# Changing a minibinder against 3-dehydroquinate dehydratase, step by step

The target was bacterial 3-dehydroquinate dehydratase.

Target sequence: MRILIINGPNLELTGRREPAHYGTASLSEIEAELRKWAEKWSEESGKPLELEFFQSNSEGELVNKLNSAHKGFDGVVINPGGLTHYSLALRDSIAALPIPKVEVHMSNLFAREPFRRRSVTAPVTNGVICGFGKESYLLALTWLVEKGHDTGR

Starting binder sequence: GKVIEIQKVGEYSVALMEDEDGNVYILDDSKDPIYLNNKKLGIAMLPPDEKDKTFKYYAREDGKLKRYKLTYEIKDGKLVITKVELDKEIEALN

Backbone model:
Amino acid sequence: MRILIINGPNLELTGRREPAHYGTASLSEIEAELRKWAEKWSEESGKPLELEFFQSNSEGELVNKLNSAHKGFDGVVINPGGLTHYSLALRDSIAALPIPKVEVHMSNLFAREPFRRRSVTAPVTNGVICGFGKESYLLALTWLVEKGHDTGR
Amino acid sequence: GKVIEIQKVGEYSVALMEDEDGNVYILDDSKDPIYLNNKKLGIAMLPPDEKDKTFKYYAREDGKLKRYKLTYEIKDGKLVITKVELDKEIEALN
Repeated sequence: MRILIINGPNLELTGRREPAHYGTASLSEIEAELRKWAEKWSEESGKPLELEFFQSNSEGELVNKLNSAHKGFDGVVINPGGLTHYSLALRDSIAALPIPKVEVHMSNLFAREPFRRRSVTAPVTNGVICGFGKESYLLALTWLVEKGHDTGR
Repeated sequence: GKVIEIQKVGEYSVALMEDEDGNVYILDDSKDPIYLNNKKLGIAMLPPDEKDKTFKYYAREDGKLKRYKLTYEIKDGKLVITKVELDKEIEALN
């Protein structure tokens, strides 16, 4: 099983800004922790699990990556960053994905400003996990690996 | 209470709610709040498992991640949560 973890604009600044909302771990530290988790899951289950990470500040690069994701991945975890609140281009790419996809946010969107409470991307995903910090990614992966082994889908 | 999200099971709905103190709860057709031991720190809105007739939700308690399983029944045109149980603990990241 291969899962794409894709991060939108400004998520490369994780651990350097707003630690009350995002925690202190950098994006590269979170990626390393998730890879260790995937190795352990793979050893315990006897099944391969590979994670690929992609981050861009470019809406166009994110769109291109998503539009080709079905060719190499069995599922997607996406943190769209600020694009969450307004990007119809990103929304359309997510909607077109024929593989399972979960939206994540490290902060709780519903505890923030009113203009940050709305996600235009969430309605076209299988689900949303927010407010668990770096573990939001972990919980999305947990759902995806369980869903991927369900013979019904 | 403030509605965070509405989850659907066929024609039925279950509301995910937030009270004035930021506690998250579920409101089914029984109208009795089911508090999810989680103060607005995290929200997970995942599809229900209609085969097992369960919802799953996640909570962080004392640094631990816990998955709870809520079993529902649909009888007489009402969806009612009949059981809430700890399903598993999820090892937190480093």

All structures and effects on binding described here were predicted by computation, not measured.

## Step 1: Gly42→His + Ile43→Phe + Arg60→Met

Gly42→His + Ile43→Phe + Arg60→Met was predicted to destabilize the complex, so the starting design remained the current lead. In a binder loop, His42 gained a hydrogen bond to the backbone of target Gly131, while Phe43 kept the contacts of isoleucine with target Phe110 and Cys130. On binder strand 6, however, uncharged Met60 gave up arginine's salt bridge to target Glu135 and its hydrogen bond to the Phe132 backbone. Binder Met45 also lost its backbone pairing with target Val128. The losses may have outweighed the gains, though no single change could be blamed.

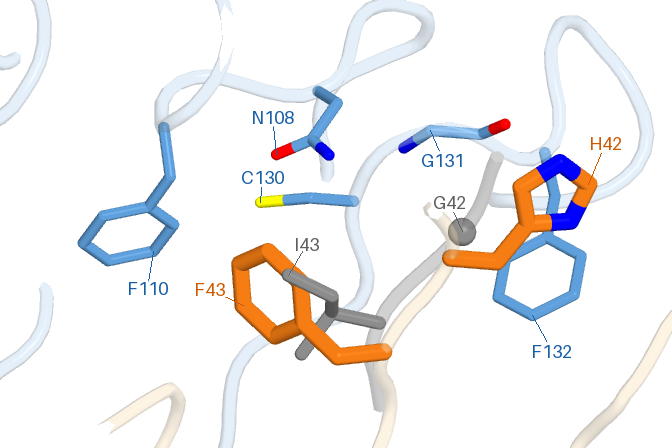
Ile43→Phe and Gly42→His, with old side chains in gray, new ones in orange, and target residues including Phe110, Cys130, Gly131 and Phe132 in blue. The close-ups each come from a single predicted structure, whose polar contacts are dashed; some don't hold up in repeat predictions, and the text doesn't count them.

## Step 2: Met45→Leu

Predicted affinity was about the same with Met45→Leu, which was not kept. On binder strand 5, methionine had rested against target Phe110 and Val128 and shared a backbone hydrogen bond with Val128. The shorter leucine made no lasting target contact. Binder Leu65 gained packing against target Phe132, which may have offset the loss.

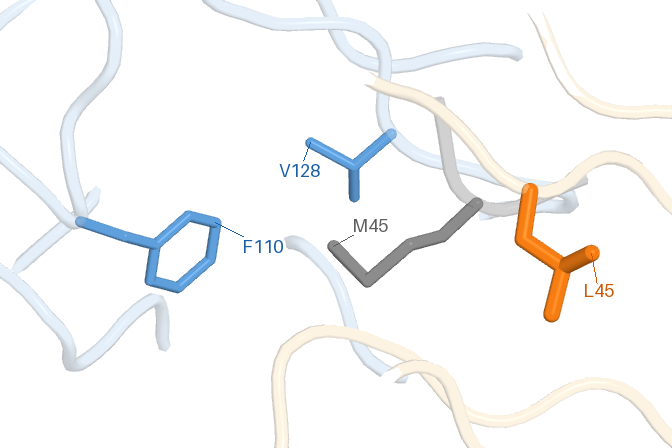
Met45→Leu beside target Phe110 and Val128.

## Step 3: Leu41→Ile + Ala44→Glu + Met45→Ile

Leu41→Ile + Ala44→Glu + Met45→Ile gave higher predicted affinity and became the current lead. Binder Ile45 kept the backbone hydrogen bond to target Val128 without methionine's packing, and positions 41 and 44 still only grazed the target. Elsewhere, binder Leu65 settled against target Phe132 and Leu139, while binder Pro47 lost its packing with target Asn126. Isoleucine branches close to the backbone and favors strands, so it may have steadied strand 5, but its effect was not isolated.

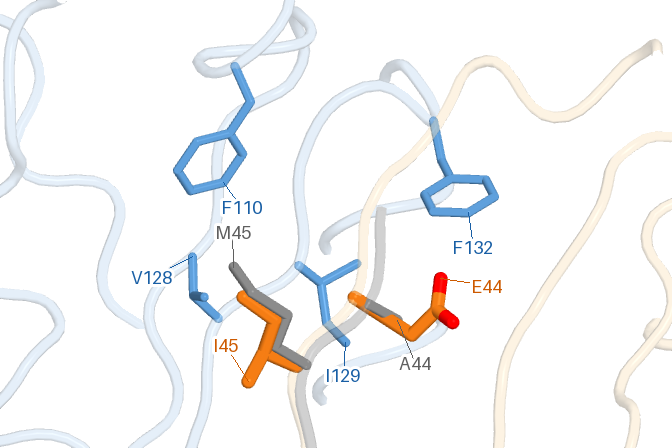
Met45→Ile and Ala44→Glu with target Phe110, Val128, Ile129 and Phe132.

## Step 4: Asn38→Lys

Asn38→Lys was predicted to destabilize the complex severely and was discarded. The asparagine sat in a binder loop with no persistent target contact, yet the lysine variant could not be placed reliably on the target. Lysine adds length and positive charge, but the contacts did not explain the result.

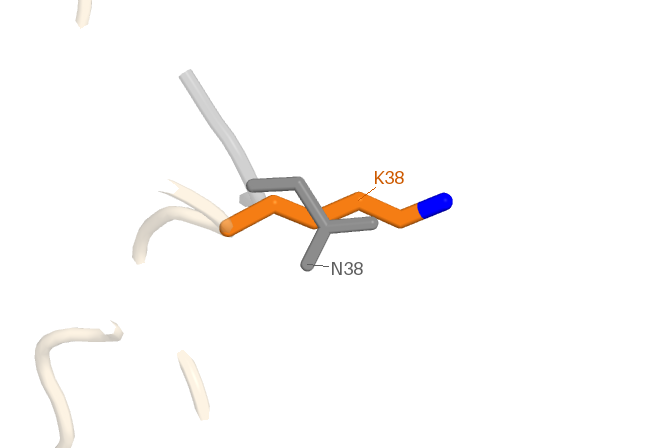
Asn38→Lys, overlaid on the earlier design's pose, with no target residue near enough to show.

## Step 5: Val9→Ala

Val9→Ala left predicted affinity essentially unchanged, and the current lead kept its valine. Neither residue engaged the target from this site on binder strand 1, consistent with the loss of two methyl groups mattering little.

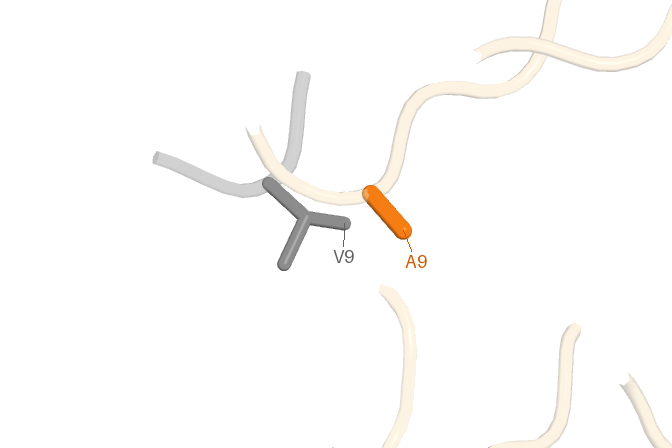
Val9→Ala, with no target residue close enough to appear.

## Step 6: Leu93→Val

With Leu93→Val, predicted affinity was far lower, so leucine stayed. From the binder's C-terminal loop, Leu93 had nestled among Glu33, Leu34, Lys134, Glu135 and Leu138 on two target helices, its backbone hydrogen-bonded to Glu135. The valine variant had no dependable binding position. Valine is also hydrophobic but is one carbon shorter, and it probably could not reach far enough to anchor the binder's tail.

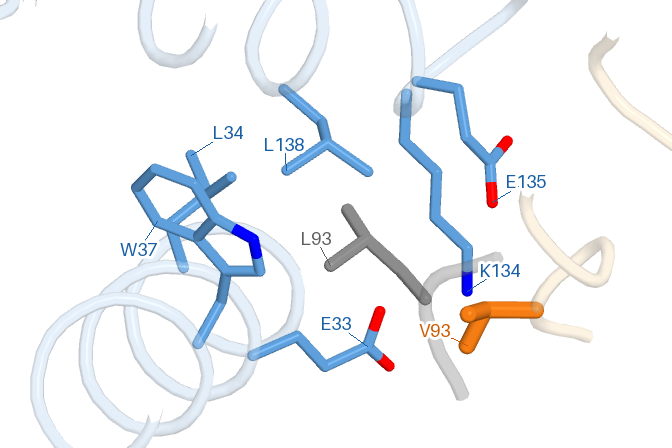
Leu93→Val, overlaid on the earlier design's pose, among target Glu33, Leu34, Trp37, Lys134, Glu135 and Leu138.

## Step 7: Arg60→Glu

Arg60→Glu was predicted to destabilize the complex greatly and was rejected. The binder's arginine had formed a salt bridge with target Glu135, whereas glutamate merely brushed target Phe132. Reversing the charge removed an attraction and probably added repulsion from Glu135. This suggested that losing the same bridge had also contributed to the outcome of step 1.

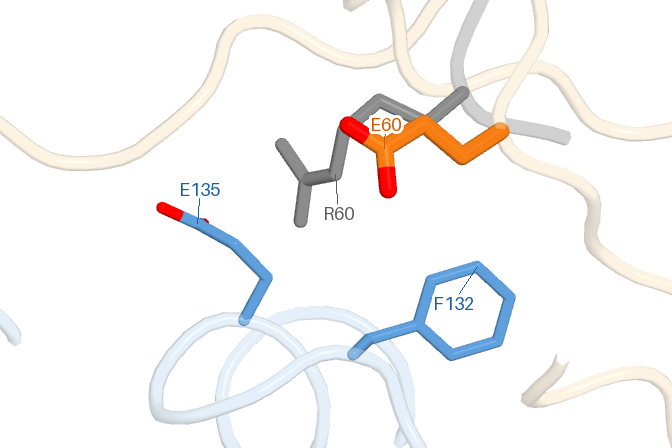
Arg60→Glu near target Phe132 and Glu135.

## Step 8: Tyr58→Asn + Arg67→Lys + Ile90→Met

Much lower predicted affinity followed Tyr58→Asn + Arg67→Lys + Ile90→Met, and none of the changes was kept. Binder Tyr58 had lain against target Phe132 and Leu139, binder Ile90 had covered target Leu138 and Leu139, and binder Arg67 had paired with target Glu146. The variant's placement was too uncertain to reveal new contacts. A small, polar asparagine seemed poorly suited to this hydrophobic patch, although lysine's shorter reach or methionine's flexibility could also have mattered.

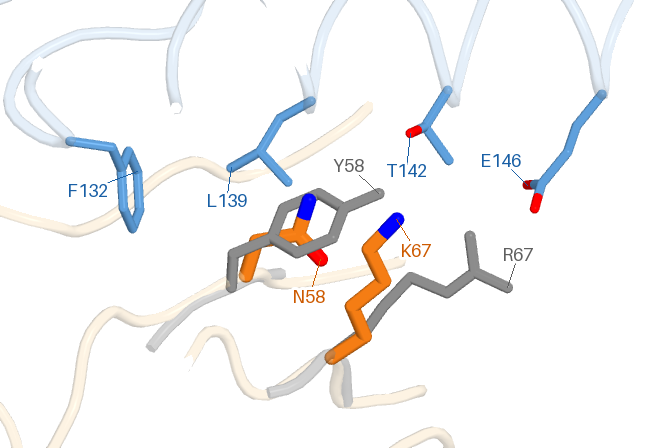
Arg67→Lys and Tyr58→Asn, overlaid on the earlier design's pose, with target Phe132, Leu139, Thr142 and Glu146.

## Step 9: Asp32→Asn

Asp32→Asn was predicted to stabilize the complex and was carried into the current lead. It removed a negative charge from a binder loop while preserving side-chain size. Neither residue held a steady contact with the target, so the contacts offered no explanation for the gain.

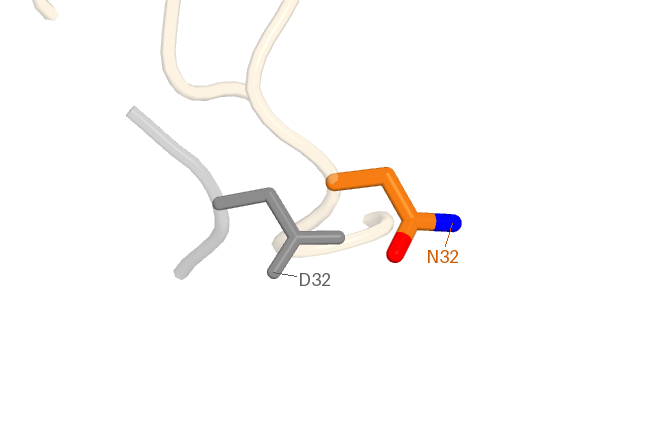
Asp32→Asn, with no target residue within drawing distance.

## Step 10: Ala92→Phe

Predicted affinity fell sharply with Ala92→Phe, which was dropped. Alanine had made glancing contact with target Glu135 from the binder's terminal loop, and the variant yielded no trustworthy arrangement of the complex. A bulky ring may have crowded this spot and dislodged the neighboring binder residue, Leu93.

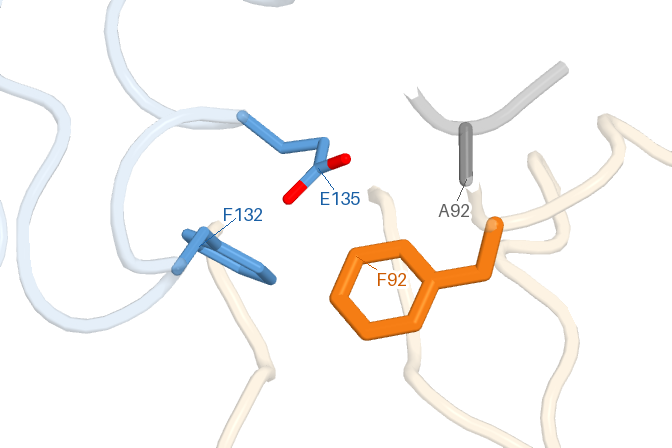
Ala92→Phe, overlaid on the earlier design's pose, beside target Phe132 and Glu135.

## Step 11: Val9→Ala + Glu44→Ser + Ile45→Leu

Together, Val9→Ala + Glu44→Ser + Ile45→Leu were predicted to destabilize the complex, leaving the current lead in place. Binder Ala9, like valine, stayed out of the interface. Ser44 sat more snugly against target Ile129 than glutamate had, and Leu45 retained the backbone hydrogen bond to target Val128, but binder Leu65 lost its packing against target Leu139. That loss, or leucine's weaker preference for strands compared with isoleucine, may have contributed.

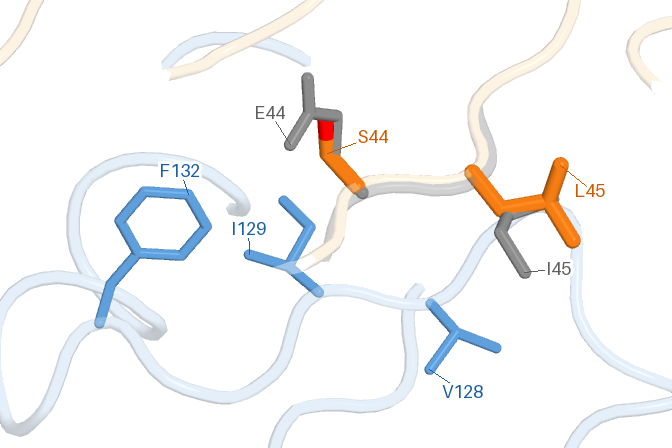
Ile45→Leu and Glu44→Ser with target Val128, Ile129 and Phe132.

## Step 12: Pro47→Ile + Arg60→Val

Pro47→Ile + Arg60→Val made predicted affinity far lower and was set aside. In the loop after binder strand 5, Pro47 had leaned on target Trp143 and, in this comparison, Asn126, while binder Arg60 had bridged to target Glu135. How the variant would sit was unclear. Valine cannot form that salt bridge, which fit the earlier results at position 60, and removing proline may also have loosened the loop.

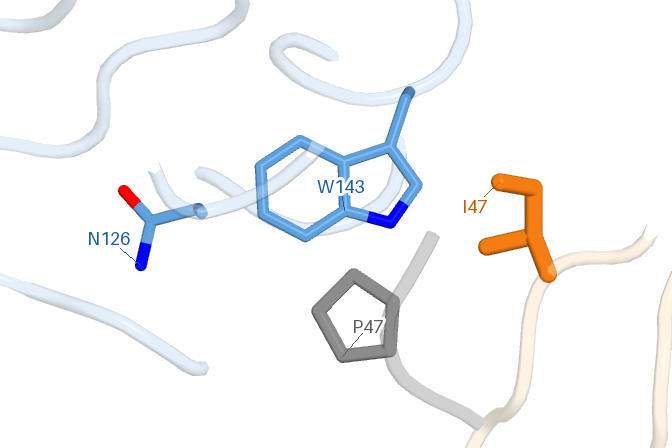
Pro47→Ile, overlaid on the earlier design's pose, next to target Asn126 and Trp143.

## Step 13: Ile41→Ala + Glu44→Ser

Predicted affinity was higher with Ile41→Ala + Glu44→Ser, and this variant became the current lead. Both binder positions still touched the target only lightly, Ala41 at Asn108 and Ser44 at Val128, Ile129 and Phe132. The new packing appeared elsewhere: binder Ile4 and Ile45 met target Phe110, and binder Tyr58 met target Ile129. Smaller side chains may have let the binder's sheet settle closer, though neither change was tested alone.

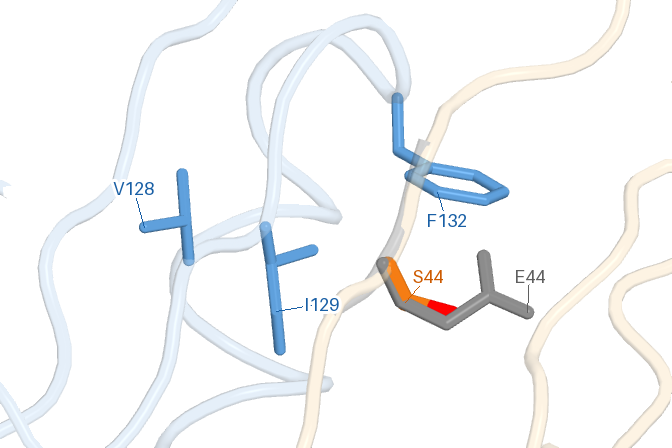
Glu44→Ser alongside target Val128, Ile129 and Phe132.

## Step 14: Ile4→Leu + Ile45→Leu

The pair Ile4→Leu + Ile45→Leu was predicted to destabilize the complex and was not adopted. On binder strand 1, Leu4 still reached target Phe110. Binder Leu45 kept its backbone hydrogen bond to target Val128 but no longer pressed against Phe110. Because leucine and isoleucine are the same size, the difference probably came from where they branch, with the lost contact pointing tentatively to position 45.

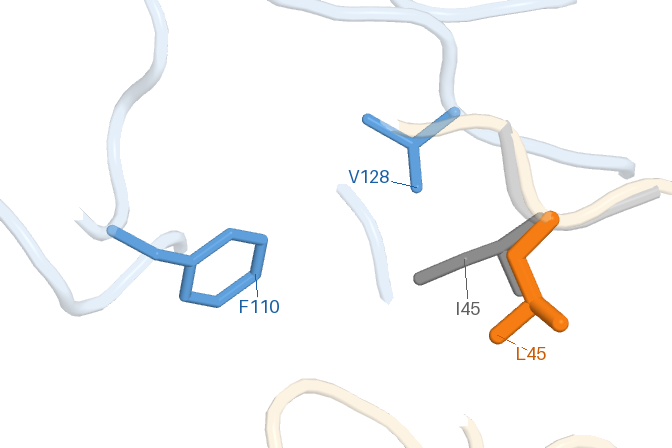
Ile45→Leu near target Phe110 and Val128.

## Step 15: Glu5→Ile

Glu5→Ile lowered predicted affinity, so glutamate was retained. Neither residue on binder strand 1 made sustained contact with the target. However, packing was lost between binder Ile45 and target Phe110, and between binder Ile90 and target Leu138, which suggested an indirect shift in how the binder sat.

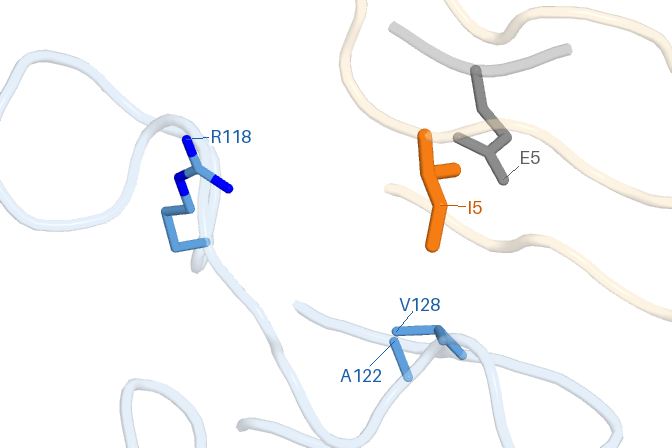
Glu5→Ile with target Arg118, Ala122 and Val128.

## The final design

The best design came from step 13 and differed from the start by Asp32→Asn + Leu41→Ala + Ala44→Ser + Met45→Ile. Its predicted affinity was far higher than that of the starting design, and its interface was modelled with confidence.

Final binder sequence: GKVIEIQKVGEYSVALMEDEDGNVYILDDSKNPIYLNNKKAGISILPPDEKDKTFKYYAREDGKLKRYKLTYEIKDGKLVITKVELDKEIEALN

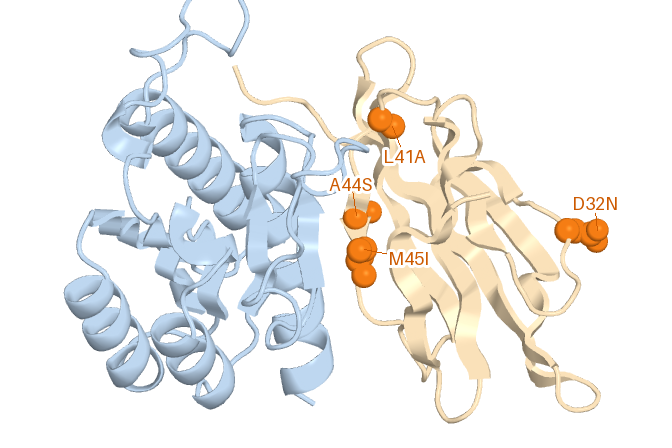
The whole final complex, with the target in pale blue, the binder in pale orange, and side chains that differ from the start as orange spheres.

## What this target wants from a binder

The predictions favored a binder strand that paired its backbone with target Cys130 and Val128, through positions 43 and 45. Isoleucines there and at position 4 gathered around target Phe110, with small residues nearby at 41 and 44. Binder Leu46 and Pro47 covered target Trp143, while aromatic Tyr58 and aliphatic Leu65 and Ile90 shared the target's hydrophobic patch of Phe132, Leu138 and Leu139. At binder position 93, the predictions favored leucine's reach between two target helices, with a small residue beside it at 92.

Complementary charges surrounded this packing: binder Arg60 with target Glu135, binder Arg67 and Lys88 with target Glu146, and binder Glu91 with target Lys40. Away from the interface, asparagine was preferred to aspartate at binder position 32.

The predictions argued against losing the binder's positive charge at 60, shortening Leu93, adding bulk at 92, or placing lysine at 38 or isoleucine at 5. They also cast doubt on a small polar residue at 58 and on leucine in place of Ile45, although those changes were seen only in combination with others.